The binder covers a patch of the sulfur relay protein TusB/DsrH from Alcanivoracaceae, where a helix with exposed hydrophobic side chains lies beside a short strand and loops bearing acidic residues. It is a 71-residue minibinder that meets this surface with two helices and the loop between them.

Target: MSTLHLVAFSPSRTDLLAQVAACLGENDEVVLLEAGVFIAGNAAACATFTGTRCYVLQDETVLAADGMAAIDWATLIALTESHPRCLSWWP

Starting binder: SMSLSQIAKEVLEIVRDLAAIYGVPPALPTDIWKEVMRKVRKIDLSGMSDDEEIEIMRKIAEEVVIKYANN

Backbone model:
Amino acid sequence: MSTLHLVAFSPSRTDLLAQVAACLGENDEVVLLEAGVFIAGNAAACATFTGTRCYVLQDETVLAADGMAAIDWATLIALTESHPRCLSWWP
Amino acid sequence: SMSLSQIAKEVLEIVRDLAAIYGVPPALPTDIWKEVMRKVRKIDLSGMSDDEEIEIMRKIAEEVVIKYANN
């Protein structure tokens, strides 16, 4: 079973990063959204997701993140439909 | 009328707010959002104002949140 993780907290929340890391399975994927987009620019926080496919949700109000694949809302909806389980991680 | 992106963002915000009000566990809001999106996307919103669209989204989202809160 693969899980899609929607991560919406800032890289400053190292407690929540540890919780996500404990729940990451081998075939899981991550979408960074809201404050979570800043994880893409934080090397220490990004290390949590080494070996995990990560996407950044590109909102019209957010600059494109470097180093990760940017997705739109339509792609996010499709990802939630293609994963049997989704977990949301909010501050 | 609102675009798919605007609808998806608005529904997520509504679901998050309602999940907090009804005390729904944090693991469930994405599943609720998926179900609400399926229902909203089946409705013909043509001719409606944004406020009318949001009211419909909120009504549907509340029905789904209550369903999950009662389980």
């Amino acid at each position: 079973m693969s899980t899609l993780h929607l991560v919406a907290f800032s890289p400053s929340r190292t407690d929540l990063l540890a919780q996500v890391a404990a729940c990451l399975g081998e075939n899981d994927e991550v979408v960074l959204l809201e404050a979570g987009v800043f994880i893409a620019g934080n090397a220490a926080a990004c290390a949590t997701f080494t070996g995990t496919r990560c996407y950044v949700l590109q909102d019209e109000t957010v600059l494109a993140a470097d180093g990760m694949a940017a997705i739109d809302w339509a792609t996010l909806i499709a990802l939630t439909e293609s994963h049997p389980r989704c977990l949301s991680w909010w501050p | 009328s609102m675009s798919l992106s605007q609808i998806a963002k608005e529904v997520l915000e509504i679901v998050r707010d309602l999940a907090a009000i009804y005390g729904v566990p944090p693991a469930l809001p994405t599943d609720i959002w998926k179900e609400v999106m399926r229902k909203v996307r089946k409705i013909d919103l043509s001719g409606m104002s944004d406020d009318e669209e949001i009211e419909i989204m909120r009504k549907i989202a509340e029905e789904v949140v209550i369903k999950y809160a009662n389980n």

Every structure and binding outcome here is computed, and none is measured. The baseline is the best design so far, initially the starting binder.

## Design 1

Glutamine in place of Leu4, glutamate in place of Lys9 and proline in place of Arg16 are together predicted to be harmful. In the baseline, Leu4 rests against target Ala74 and Ile77, while Lys9 and Arg16 form salt bridges with target Asp59 and Glu34. The edited binder has no reliable placement. Lost hydrophobic contact, charge repulsion and a proline-disrupted helix could each contribute.

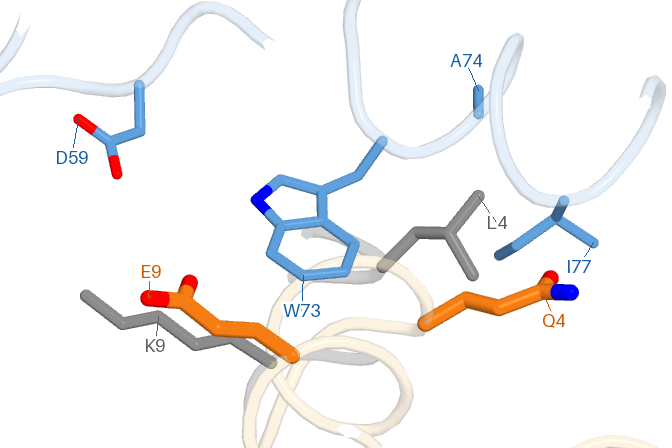
Glutamine at binder position 4 and glutamate at 9 with target Asp59, Trp73, Ala74 and Ile77, showing old side chains in gray, new ones in orange and target residues in blue. Each close-up shows one of several predicted models, with close polar atoms joined by dashes; the text follows the consensus of the predictions, so the two can differ.

## Design 2

With phenylalanine in place of Ser5, the modelled interaction gets weaker. The small serine on the first helix sits against target Trp73. No convincing complex emerges with phenylalanine, perhaps because its ring lacks room.

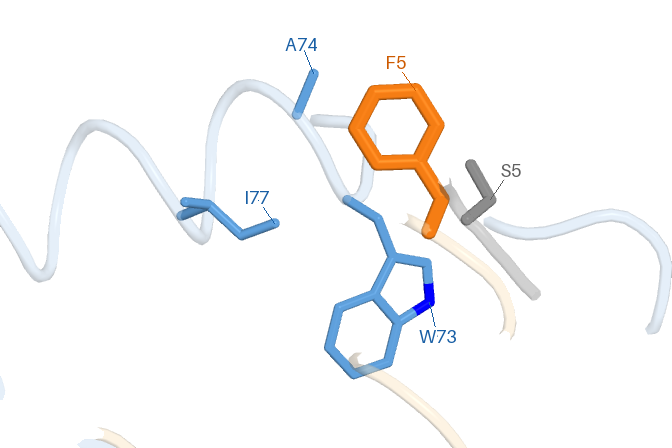
Phenylalanine in place of Ser5, with target Trp73, Ala74 and Ile77.

## Design 3

Proline in place of Ser5, histidine in place of Lys9 and lysine in place of Arg16 weaken the modelled interaction. Docking becomes uncertain. Proline may distort the helix, and histidine, shorter and mostly neutral, is a poor partner for target Asp59, but the effects cannot be separated.

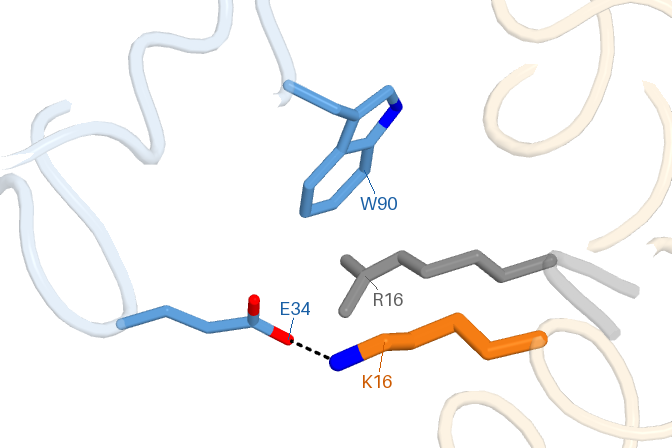
Lysine in place of Arg16, with target Glu34 and Trp90.

## Design 4

Leucine in place of Lys9 is predicted to be harmful. Lysine lays its hydrocarbon stem on target Trp73 and offers its charged tip to Asp59. Leucine could only do the first job, and the binder's position becomes unreliable, suggesting that the charge matters.

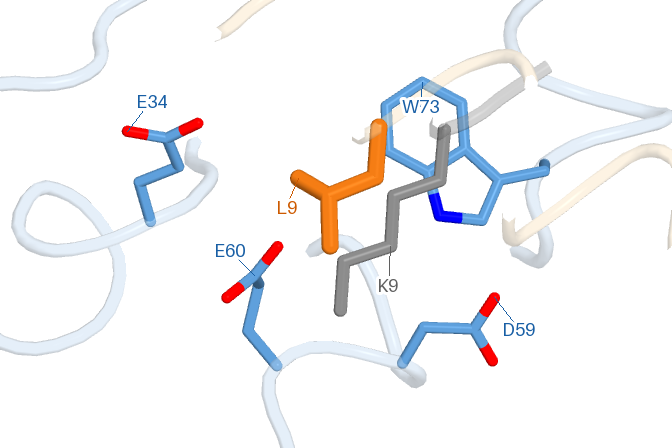
Leucine in place of Lys9, with target Glu34, Asp59, Glu60 and Trp73.

## Design 5

The modelled interaction weakens with methionine in place of both Ser5 and Arg16 and tyrosine in place of Thr30. Threonine, on the second helix, touches target Cys86 and hydrogen-bonds to Ser88. Crowding there or at position 5, or the missing charge at 16, may explain why no clear arrangement is found.

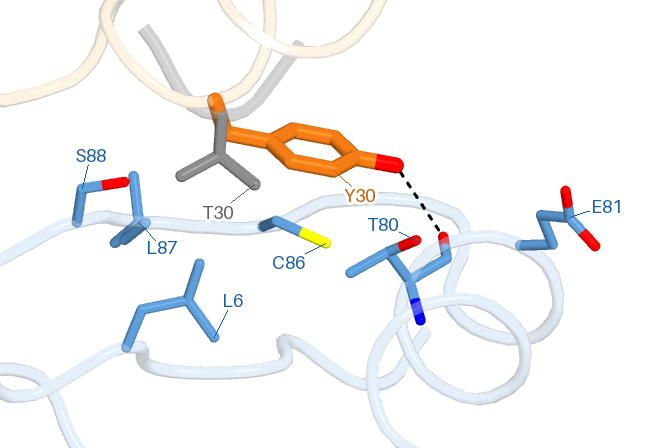
Tyrosine in place of Thr30, with target Leu6, Cys86, Leu87 and Ser88.

## Design 6

Tyrosine in place of each of Leu4, Arg16 and Lys34 is predicted to be harmful. Baseline Lys34 lies against target Thr80 and hydrogen-bonds to its backbone. Rigid rings may be poor substitutes for these flexible side chains, though the uncertain complex singles out no position.

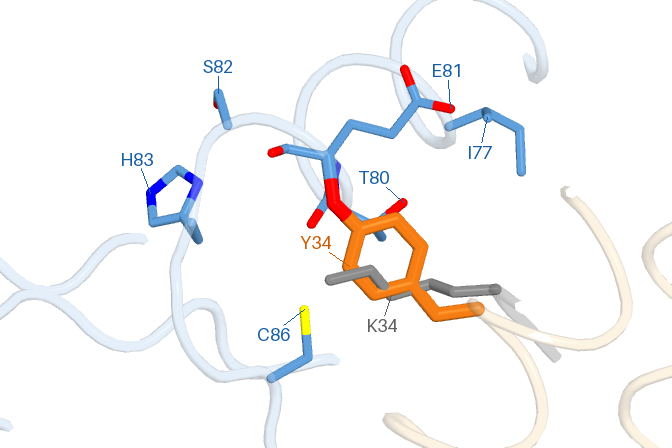
Tyrosine in place of Lys34, with target Ile77, Thr80, Glu81 and His83.

## Design 7

With lysine in place of Arg16, the modelled interaction gets much stronger. Like arginine, lysine pairs with target Glu34 and leans on Trp90. Elsewhere, binder Ala27 gains hydrogen bonds to target Ser88, including one between backbones, while binder Glu13 comes close to the like-charged Glu34. The smaller lysine tip may let the loop settle against the strand. This also suggests that design 3 suffered from its other edits. Lys16 enters the baseline.

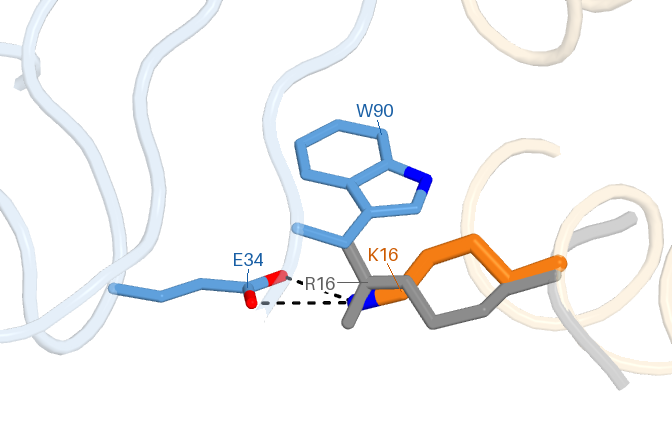
Lysine in place of Arg16, with target Glu34 and Trp90.

## Design 8

Valine in place of Leu12, arginine in place of Lys16 and phenylalanine in place of Ala27 are predicted to be very harmful. The binder no longer docks convincingly. Besides undoing the lysine edit, the design shortens a side chain resting on target Trp73 and adds bulk where the loop meets Ser88.

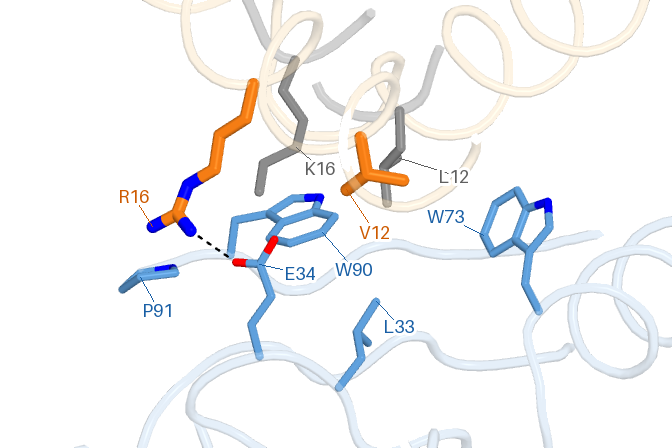
Arginine at binder position 16 and valine at 12, with target Leu33, Glu34, Trp73 and Trp90.

## Design 9

Leucine in place of Ala27, histidine in place of Leu28 and tryptophan in place of Asp31 make the modelled interaction far weaker. Baseline Asp31 hydrogen-bonds to the backbone of target Cys86, and Ala27 to Ser88. With no dependable placement, disruption of this close approach to the strand is only an inference.

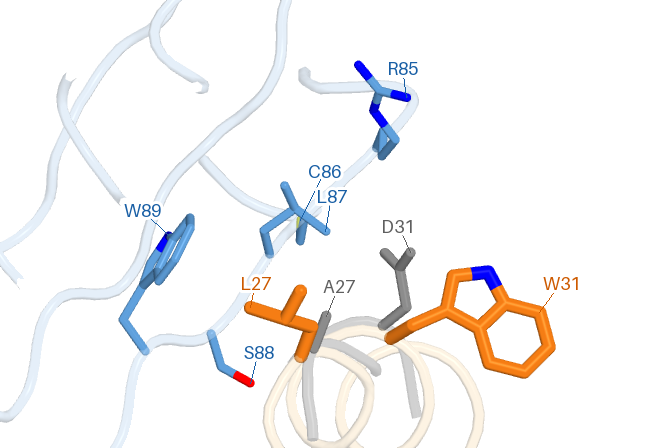
Leucine at binder position 27 and tryptophan at 31, with target Arg85, Cys86, Leu87 and Ser88.

## Design 10

Methionine in place of Lys9, threonine in place of Asp31 and lysine in place of Arg38 bring a large predicted loss. The original residues contact target Asp59, Cys86 and Glu81 respectively, Arg38 through a salt bridge. The new complex is unresolved. Removing the charge at 9 echoes design 4, but may not be the only cause.

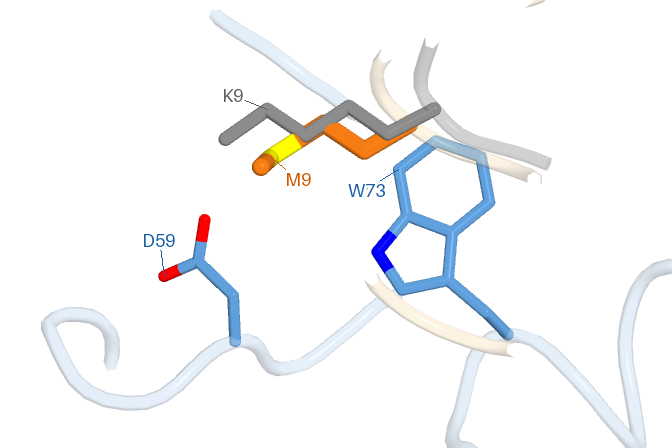
Methionine in place of Lys9, with target Asp59 and Trp73.

## Design 11

Glutamate in place of Ile21 is predicted to be harmless, with essentially no change. Neither side chain at this first-helix position keeps in contact with the target, which probably explains the tolerance. The baseline retains isoleucine.

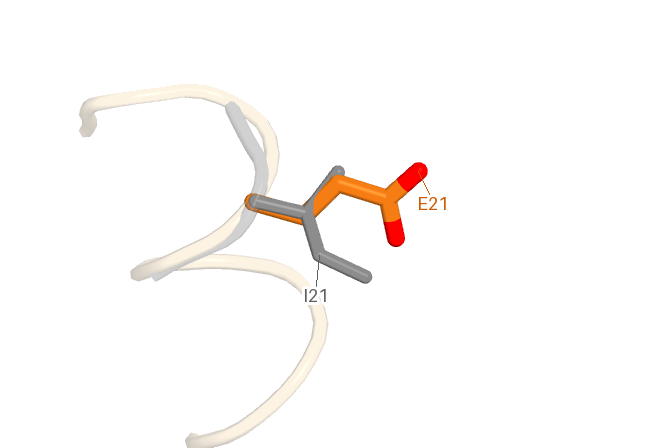
Glutamate in place of Ile21, with no target residue near enough to draw.

## Design 12

With lysine in place of Met37, the modelled interaction gets much weaker. Methionine only grazes target Ile77, yet lysine leaves the binder without a credible position. A charge may be costly beside this hydrophobic patch, or may unsettle the binder's own packing.

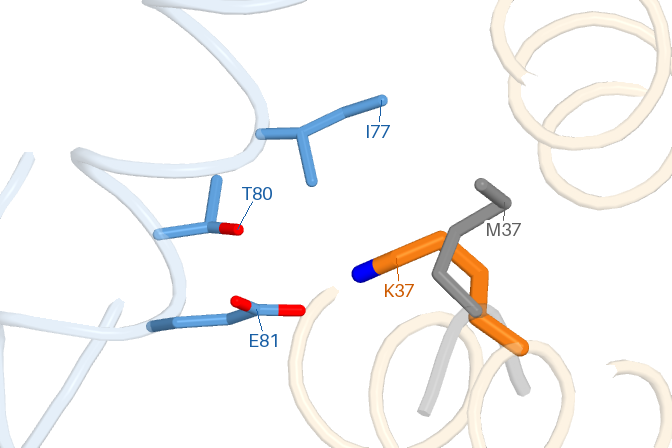
Lysine in place of Met37, with target Ile77, Thr80 and Glu81.

## Design 13

Histidine in place of Leu28 is predicted to be very harmful. Leucine merely brushes target Ser88, and histidine makes no lasting contact. However, binder Ala27 loses its hydrogen bonds to Ser88, and Pro29 loses its packing there. Leucine probably holds its neighbours in position, so this edit may also have hurt design 9.

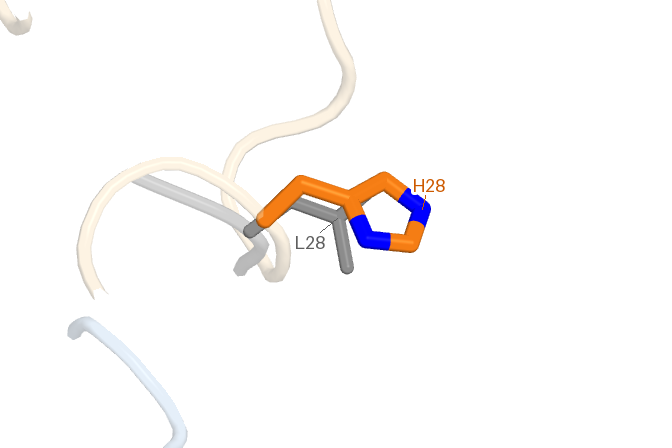
Histidine in place of Leu28, with no target residue in drawing range.

## Design 14

Arginine in place of Lys16, with lysine in place of both Arg38 and Arg41, weakens the modelled interaction. Arg16 still contacts target Glu34 and Trp90, and binder Glu13 moves away from Glu34. The salt bridge to target Glu81 passes from position 38 to 41. These contacts do not explain the decline, although it agrees with design 7's preference for lysine at 16.

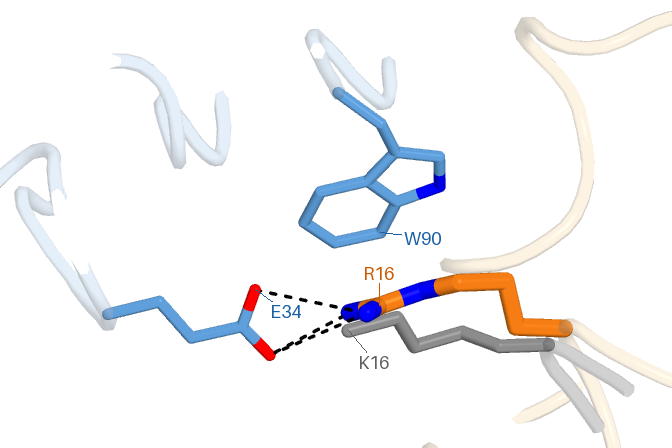
Arginine in place of Lys16, with target Glu34 and Trp90.

## Design 15

Glutamate in place of Lys9 and asparagine in place of both Pro29 and Lys34 are predicted to do great harm. Baseline Pro29 nestles against target Ser88 and Trp90, and Lys34 reaches the backbones of Thr80 and His83. Docking is again doubtful. Asparagine lacks proline's ring and lysine's reach, and glutamate may repel target Asp59.

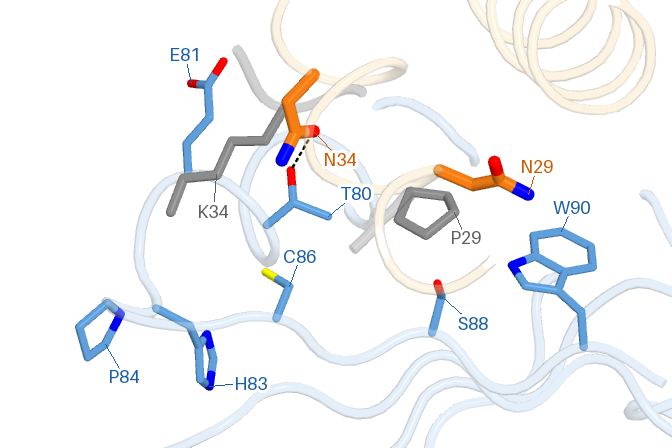
Asparagine at binder positions 29 and 34, with target Thr80, His83, Ser88 and Trp90.

## Design 16

With lysine in place of Pro26, phenylalanine in place of Trp33 and lysine in place of Arg38, the modelled interaction gets much stronger. Proline scarcely meets target Ser88 and Trp90, whereas Lys26 hydrogen-bonds to the backbone of Pro91. Phe33 keeps tryptophan's contacts with target Trp73, Ile77 and Thr80, but not Leu76. Lys38 touches target Glu81 without a salt bridge, and binder Lys34 stops packing there. The new hydrogen bond or a better-fitting ring may outweigh these losses, but no edit is isolated. All three are carried forward.

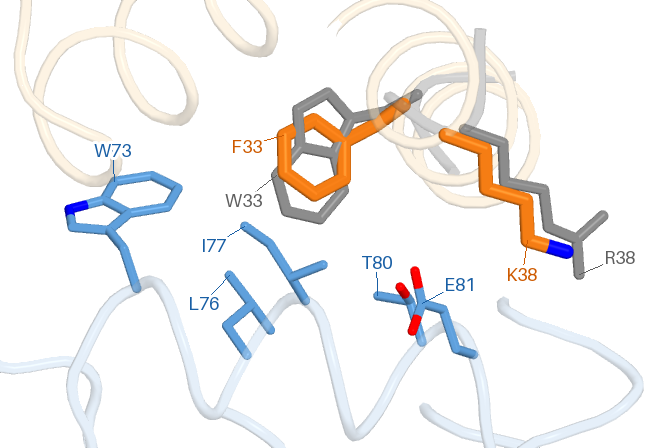
Phenylalanine at binder position 33 and lysine at 38, with target Trp73, Leu76, Ile77, Thr80 and Glu81.

## What the predictions favor

Design 16 is the best overall, with a confidently modelled interface and far stronger predicted binding than the start. It carries Lys16, Lys26, Phe33 and Lys38.

Final binder: SMSLSQIAKEVLEIVKDLAAIYGVPKALPTDIFKEVMKKVRKIDLSGMSDDEEIEIMRKIAEEVVIKYANN

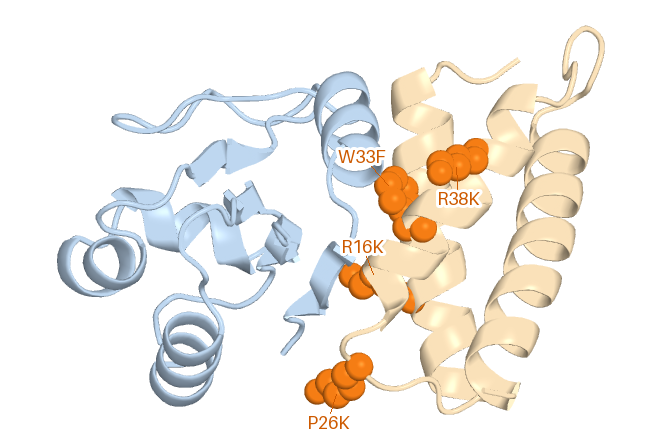
The final complex, with the target pale blue, the binder pale orange and side chains that differ from the start as orange spheres.

The predictions favor covering the target helix around Trp73 and Ile77 with hydrophobic side chains at binder positions 4, 8, 12, 33 and 37, alongside a small residue at 5. Lysines at 9 and 16 suit the sites where an acid adjoins a tryptophan: target Asp59 with Trp73, and Glu34 with Trp90.

Along the target strand, the favored binder has compact Ala27, Pro29, Thr30 and Asp31 against Cys86 and Ser88, apparently supported by Leu28. Lys26 and Lys34 reach target backbone on either side. Evidence for these residues, apart from Leu28, comes from contacts and combined edits.

Single edits argue against bulk at 5, losing the charge at 9, histidine at 28 and a positive charge at 37.